# A helical minibinder for NADH-quinone oxidoreductase subunit C

A helical glutamate, set among aromatic and methionine side chains, is the most distinctive residue of this site on NADH-quinone oxidoreductase subunit C from the TACK group. Strands and a long, partly hydrophobic loop complete the surface.

Target sequence: MGLLKVEEEVVETLKRTFPEYVVEAKVQREKRVTVVVKRERLVEIARFLRDNLQFDHIASVSGVDYPEKNEFMVVYHVWSIPKKVLVALKTSVPRDNPHLSSLISVWEGVNYFERETWEMFGIIFDGHPNLSRFLLPEDWDRGFPFRKDFKLRTKPE

Starting binder, 67 residues: RSSSSSRRERIEYLISRLKEAAELRDEIRERLLEDDDDDDDDEEEDAFEQAMMKMRGYLLILLLLLR

This is the structural model for those sequences.
């Protein structure tokens, strides 16, 4: 047995612990792991990352628009300081029913990131305590700027 | 109306997000230039485009805040 790199141990542990809910897990590159999960176990997998694998530092939350698949993907980047590994925790939601559980109960630092993602894509984080606008102007009525079909009009006619 | 500190906090947040997106764009660009035998070039190109889209979006919001 050679020593497994820390990122390989993270991947194998996630696959073993959540075999039907981890759609994909791989070492993307040195110190960078990507894991795609079904949204139905997102909170449990996030708690496992925090409590069992020491991923306690949220770095970001982002959305991705895949209109050709009729989906959004939500990406949580979470850091383990002891492991020096960054995990991209990804889950897809239907574009026409874009709900997932908020991870506010796991990492309080997602608060503004989840609000941004809702503002920009219209993705709804169930259980977020204040899912309201803070970036776009108060009179904004032009839809969701980060969607691929968004168009900014210069003059209505 | 909301104070200038609220606007300052929004601007600082957006600059931080813009900086993160730019760093990601540069990292992906370097990988695309050096690792041309990667099976998943489509994934890296998609990630590059997403970083560019975020940068444009954050810049738009900053311009709207400057009015």
């Amino acid at each position: 047995m050679g020593l497994l790199k820390v990122e390989e141990e993270v991947v194998e542990t996630l696959k073993r612990t959540f075999p039907e809910y981890v759609v994909e897990a791989k070492v993307q590159r040195e110190k960078r792991v990507t894991v795609v999960v079904k949204r139905e176990r997102l909170v449990e997998i996030a708690r496992f990352l925090r409590d069992n694998l020491q991923f306690d530092h949220i770095a970001s939350v982002s959305g991705v628009d895949y209109p050709e698949k009729n989906e959004f993907m939500v990406v949580y980047h979470v850091w383990s300081i002891p492991k020096k590994v960054l995990v991209a925790l990804k889950t897809s939601v239907p574009r026409d029913n874009p709900h997932l559980s908020s991870l506010i109960s796991v990492w309080e630092g997602v608060n503004y990131f989840e609000r941004e993602t809702w503002e920009m894509f219209g993705i709804i984080f169930d259980g977020h305590p204040n899912l309201s606008r803070f970036l776009l102007p108060e009179d904004w009525d032009r839809g969701f700027p980060f969607r691929k079909d968004f168009k900014l009009r210069t003059k209505p006619e | 109306r909301s104070s200038s500190s609220s606007r300052r906090e929004r601007i600082e947040y957006l600059i931080s997000r813009l900086k993160e997106a730019a760093e990601l764009r540069d990292e992906i660009r370097e990988r695309l230039l050096e690792d041309d035998d990667d099976d998943d070039d489509d994934e890296e190109e998609d990630a590059f485009e997403q970083a560019m889209m975020k940068m444009r979006g954050y810049l738009l919001i900053l311009l709207l805040l400057l009015r």

The structures and binding effects described here, however plausible, were computed rather than measured.

In the starting model, binder Y13 and R17 on helix 1 and Y58 on helix 2 converged on that glutamate, target E116. Helix 2 also reached the target's strands and loop. A script chose the mutations, applying them at each step to the best design so far.

## Step 1: M53->H

In the M53->H variant, predicted recognition of the target was far better. The methionine, on binder helix 2, had only grazed target F146. Histidine hydrogen-bonded to the backbone of F146 and lay against target K148, so a polar ring probably suited this stretch of loop better than a flexible, nonpolar chain. Elsewhere, binder L65 gained contact with target P137, while binder L60 drew away from target L152. The mutation was carried forward.

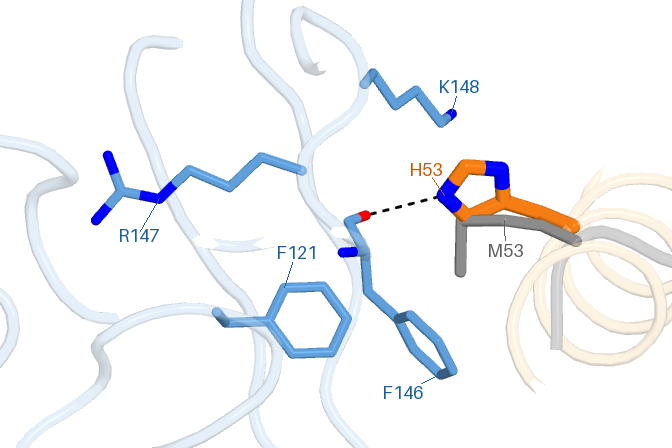
M53->H near target F146, R147 and K148, with the old side chain gray, the new one orange and target residues blue. In every panel, a dashed line is a polar contact in that particular model; some don't hold up in repeat predictions, and the text doesn't count them.

## Step 2: R17->F + L65->Y

Relative to the best design so far, R17->F + L65->Y greatly weakened the predicted association. Binder R17 had formed a salt bridge with target E116, hydrogen-bonded to the V61 backbone and rested on F113. Binder L65, near the end of helix 2, had touched target P137. The variant could not be placed reliably and was dropped. Phenylalanine cannot make arginine's polar bonds, but this step could not apportion the loss between the mutations.

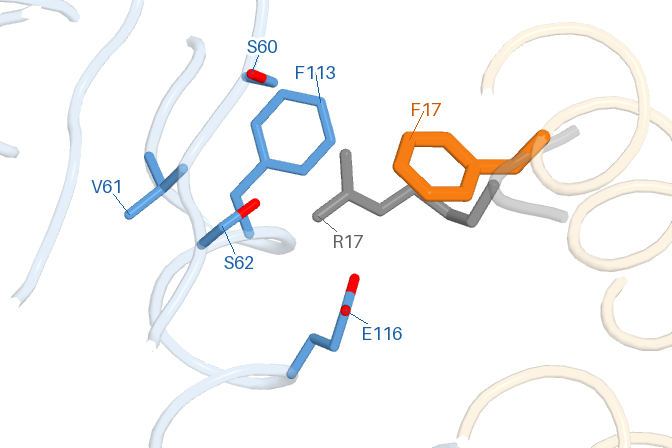
R17->F laid onto the earlier design's pose, near target V61, F113 and E116.

## Step 3: R10->K + D46->E

The binder was changed by R10->K + D46->E, with essentially no net effect on predicted binding. On helix 1, lysine kept the arginine's contact with target F134 and L135 but lost its hydrogen bond to the L136 backbone and its salt bridge with E138. On helix 2, glutamate preserved the aspartate's hydrogen bond to target Y66 and also leaned against that residue. Either the arginine's polar bonds were worth little or the mutations offset each other. Neither was kept.

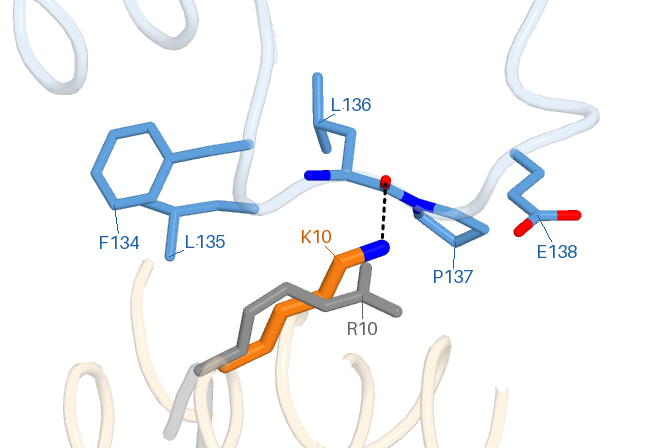
R10->K beside target F134, L135, L136 and E138.

## Step 4: S2->K + R10->A

In the S2->K + R10->A variant, modelled recognition was better. Binder S2, in the N-terminal loop, had made no lasting target contact. K2 hydrogen-bonded to the backbone of target F134 and, through its own backbone, to E138. Alanine at binder position 10 gave up the arginine's contacts with target F134, L136 and E138, touching only L135. The smaller residue may have let the N-terminus take over this part of the target loop, although neither mutation was tested alone. Both were carried forward.

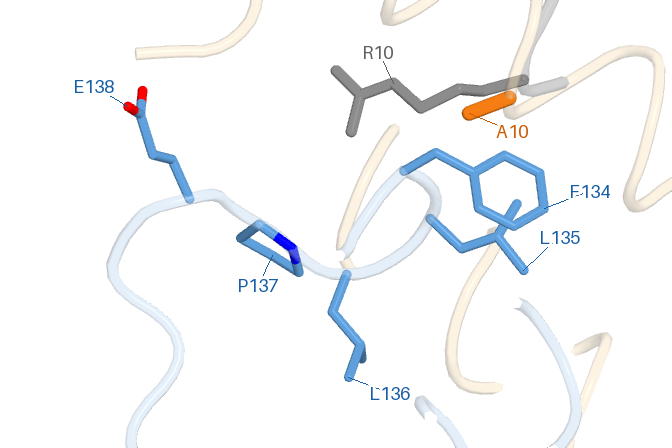
R10->A beside target F134, L135, L136 and E138.

## Step 5: R17->F

Compared with the best design so far, R17->F sharply weakened the computed association. No dependable binding arrangement emerged, and the mutation was rejected. An aromatic ring might in principle replace the arginine's contact with target F113, but it offers no charge to E116 and no hydrogen-bond donor to the V61 backbone. This mutation could by itself account for the result of step 2.

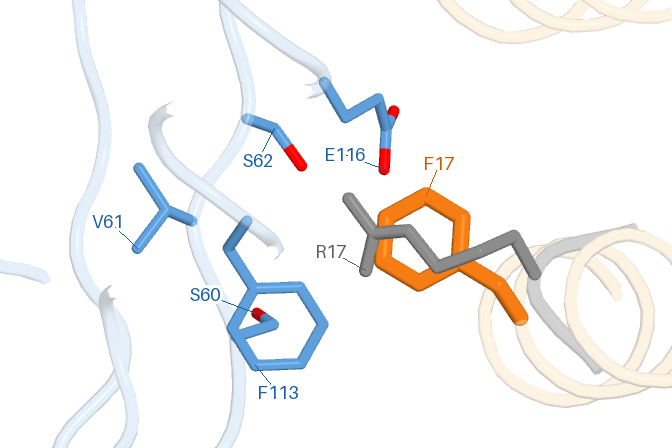
R17->F superimposed on the earlier design's pose, with target V61, F113 and E116.

## Step 6: Y13->V

The binder was changed by Y13->V, and severe impairment of binding was predicted. The tyrosine had reached from helix 1 to target F113, E116, F134 and L135, hydrogen-bonding to E116. Valine reached only L135. Binder R17 also lost its bond to the target V61 backbone, and binder I61 its contact with target P145. A short, nonpolar side chain apparently could not bridge the target's helix and loop, and Y13 was retained.

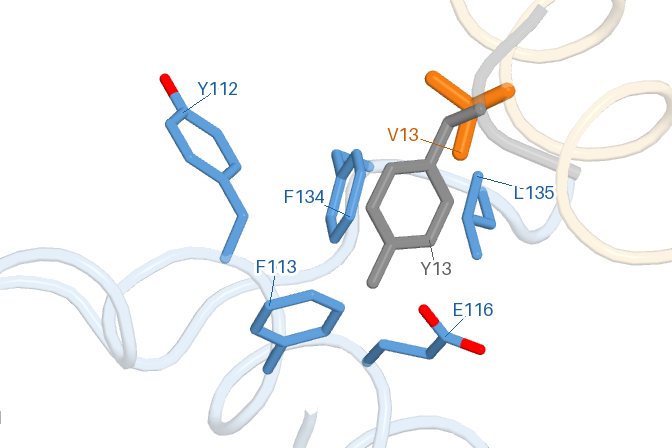
Y13->V among target F113, E116, F134 and L135.

## Step 7: L65->K

In the L65->K variant, computed recognition was far poorer. Leucine had rested against target P137, whereas the lysine variant had no trustworthy placement on the target. A charged group may be costly beside this nonpolar part of the loop, though the single contact lost does not fully explain so large an effect. Leucine stayed.

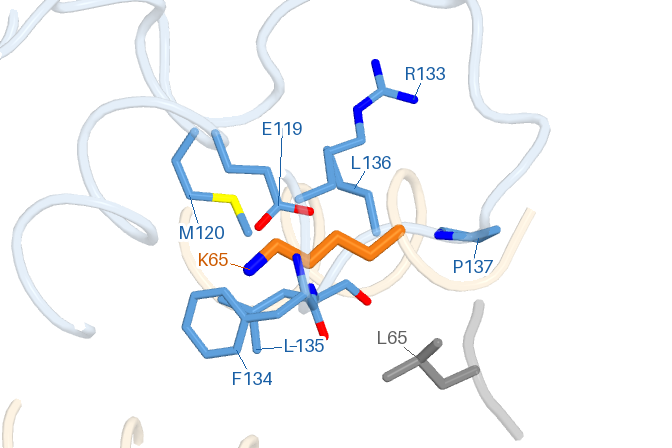
L65->K laid onto the earlier design's pose, near target M120, L136 and P137.

## Step 8: L60->Y

Relative to the best design so far, L60->Y did not appreciably alter the predicted association. The leucine on helix 2 had only brushed target F150 and L152. Tyrosine settled against both and extended to W140 and P145. There was evidently room for a ring, but the contacts did not explain why the wider coverage brought no benefit. The mutation was not adopted.

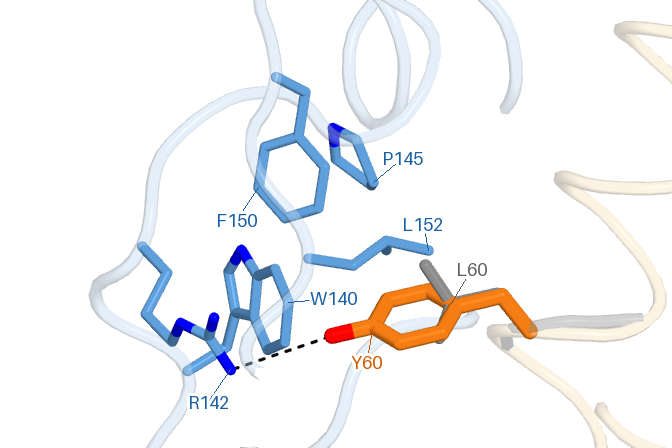
L60->Y among target W140, P145, F150 and L152.

## Step 9: R17->G

The binder was changed by R17->G, which greatly impaired modelled binding. Glycine kept none of the arginine's contacts with target V61, F113 and E116, and binder Y13 also lost touch with F113. Glycine can destabilize a helix as well. Since both a bulky ring and the absence of a side chain fared badly, the likeliest common cause was loss of arginine's charge and hydrogen bonding. R17 was retained.

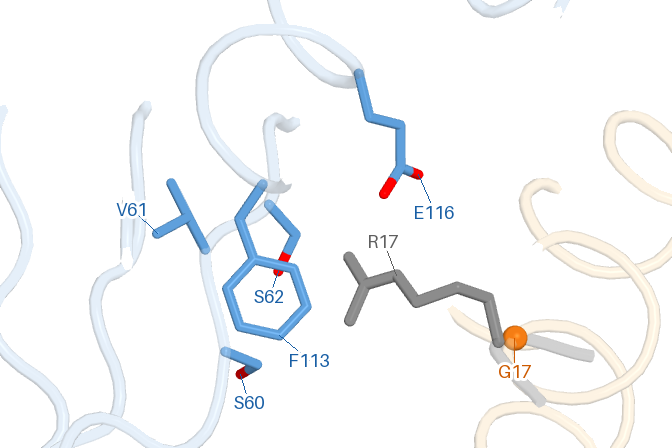
R17->G facing target V61, F113 and E116.

## Step 10: R17->F + K19->R

In the R17->F + K19->R variant, predicted recognition was much poorer, and the binder's position on the target was uncertain. Binder K19, on helix 1, had made no consistent target contact, and arginine preserved its charge. That swap did not make up for removing R17 from target E116 and V61, which had been damaging enough alone. The pair was discarded.

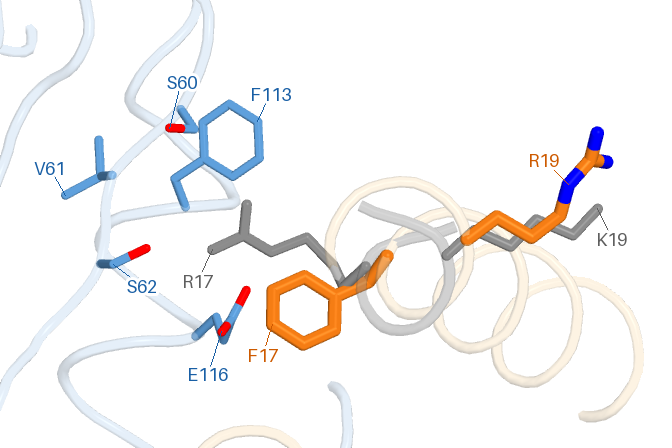
R17->F + K19->R laid onto the earlier design's pose, with target V61, F113 and E116.

## Step 11: I61->L

Against the best design so far, I61->L weakened the modelled association. The isoleucine on helix 2 had nestled against target M120, L136 and P145. Leucine kept M120 and L136 but traded P145 for F146, and binder L65 lost contact with target P137. The two side chains are equal in size and similarly hydrophobic, so the position of the branch probably mattered to the fit. Isoleucine stayed.

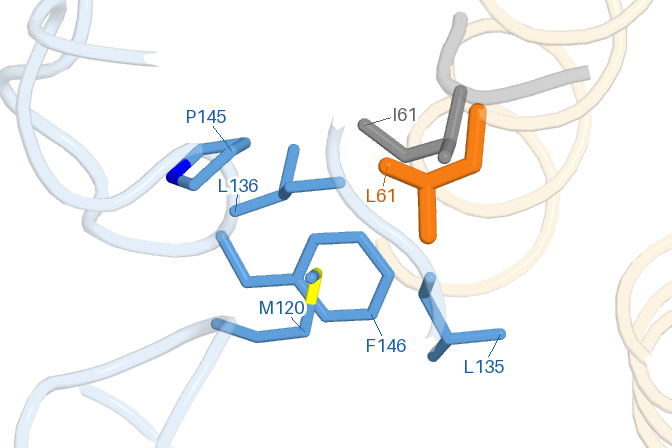
I61->L among target M120, L136, P145 and F146.

## Step 12: Y58->R + I61->L

The binder was changed by Y58->R + I61->L, and the expected result was a major impairment of binding. Binder Y58 had hydrogen-bonded to target E116 and lain against E116 and F146, while I61 occupied the adjacent hydrophobic patch. No reliable complex was obtained, and both mutations were dropped. I61->L alone had cost less, suggesting that the arginine added to the damage despite carrying a charge complementary to E116.

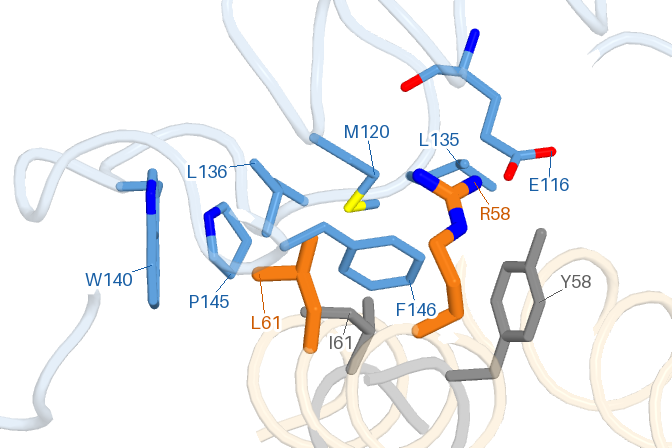
Y58->R + I61->L laid onto the earlier design's pose, near target E116, M120, P145 and F146.

## Step 13: Y13->H

In the Y13->H variant, modelled recognition was far poorer. Histidine still hydrogen-bonded to target E116 and touched F113, F134 and L135, but it no longer lay against E116, and binder L65 slipped off target P137. These modest changes explained the large loss only in part. Taken with the valine result, they suggested that the position needed tyrosine's size and reach, and that a hydrogen bond was not enough. Y13 was kept.

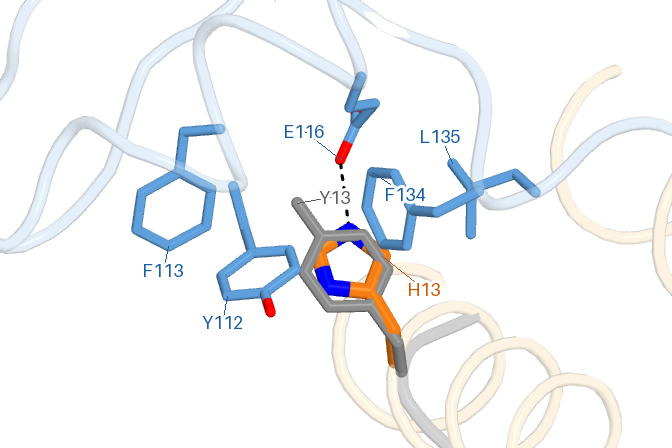
Y13->H among target F113, E116, F134 and L135.

## Step 14: Q50->E

Relative to the best design so far, Q50->E left the computed association about the same. Like the glutamine, glutamate on helix 2 touched target V64, and it added a salt bridge with K148. Meanwhile, binder Y13 lost contact with target F113, and binder D46 lost its hydrogen bond to target Y66. These losses may have cancelled the benefit of the new charge pair. The mutation was not carried forward.

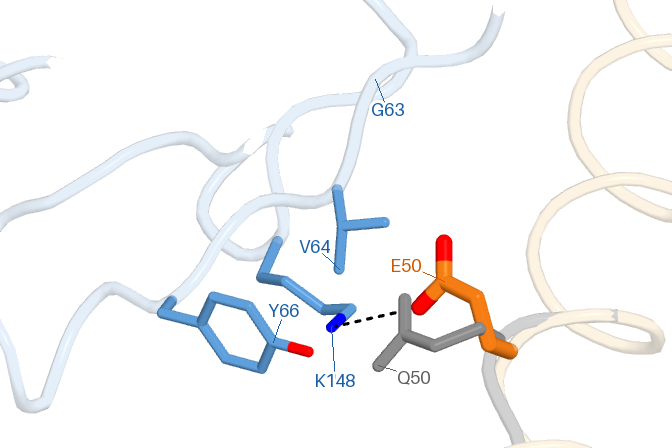
Q50->E near target V64, Y66 and K148.

## Step 15: G57->V + Y58->R

The binder was changed by G57->V + Y58->R, with a steep fall in predicted binding. Binder G57 had only skimmed target F146, while Y58 had engaged both F146 and E116. The variant could not be positioned with confidence and was set aside. Valine may have crowded the target loop, and arginine may have been a poor substitute for the ring. Y58->R was shared with step 12, but its own effect was never isolated.

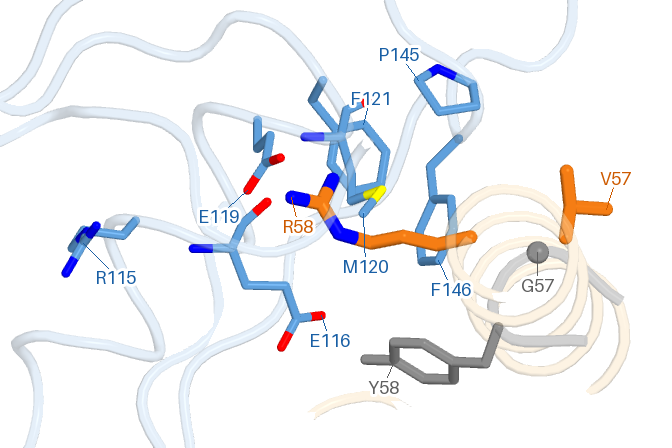
G57->V + Y58->R superimposed on the earlier design's pose, near target E116, M120 and F146.

## Step 16: D46->E

In the D46->E variant, predicted recognition was intact but no better. As in step 3, the longer acid kept the hydrogen bond to target Y66 and added some contact with that residue. The position seemed to tolerate either length, which also made it less likely that opposing effects had cancelled in step 3. D46 stayed.

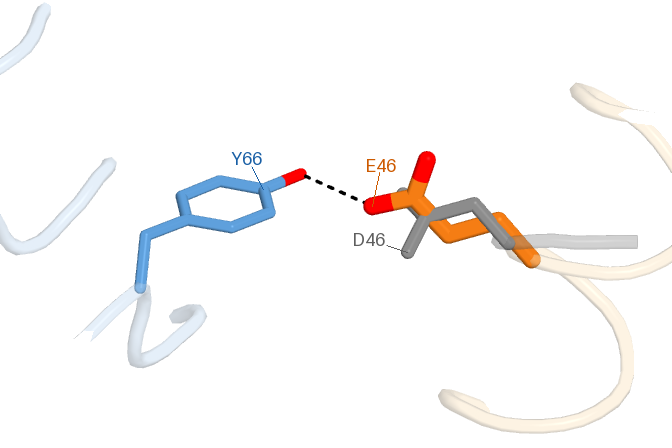
D46->E beside target Y66.

## Step 17: Y58->F

Compared with the best design so far, Y58->F greatly weakened the predicted association. Phenylalanine still lay against target E116 and F146 but lacked the hydroxyl that had hydrogen-bonded to E116. The binder shifted on the target, losing the bond from D46 to target Y66 and the contact of L65 with target P137. The hydroxyl therefore appeared to help hold helix 2 in register, and tyrosine was retained.

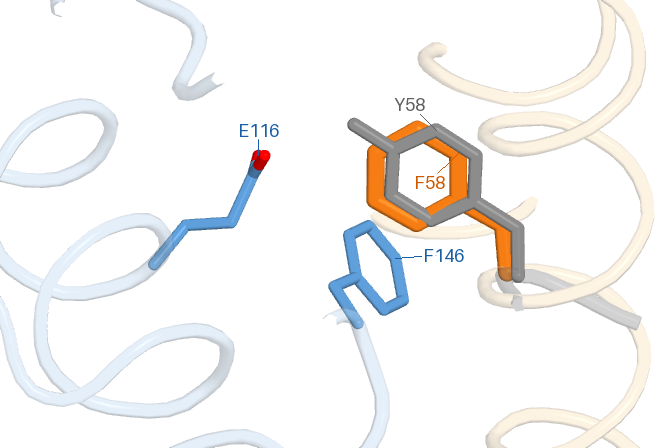
Y58->F beside target E116 and F146.

## The final design

The best design overall came from step 4 and carried S2->K + R10->A + M53->H. It was predicted to bind far better than the starting design, with a confidently modelled interface.

Final sequence: RKSSSSRREAIEYLISRLKEAAELRDEIRERLLEDDDDDDDDEEEDAFEQAMHKMRGYLLILLLLLR

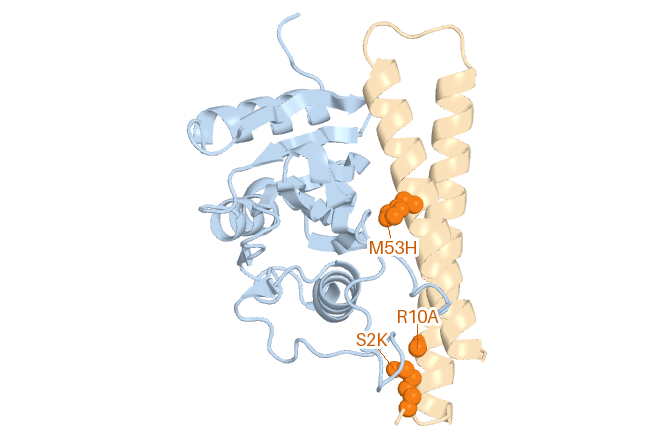
The whole final complex, with the target pale blue, the binder pale orange and side chains that differ from the start as orange spheres.

## What the target wants from a binder

The predictions favored surrounding target E116 with three binder residues: arginine at 17 to pair with its charge and reach the V61 backbone, and tyrosines at 13 and 58 to hydrogen-bond to it while covering nearby hydrophobic residues.

Along the target loop, they favored histidine at binder position 53 for the F146 backbone, isoleucine at 61 for the patch formed by L136, P145 and helical M120, and leucine at 65 against P137. Lysine at 2 and alanine at 10 were favored as a pair. Binder positions 46, 50 and 60 were more permissive, but extra contacts there brought no predicted gain.

The models argued against removing the arginine at 17, shrinking the tyrosine at 13, stripping the hydroxyl from 58 or putting lysine at 65. Even the conservative change to leucine at 61 carried a predicted cost.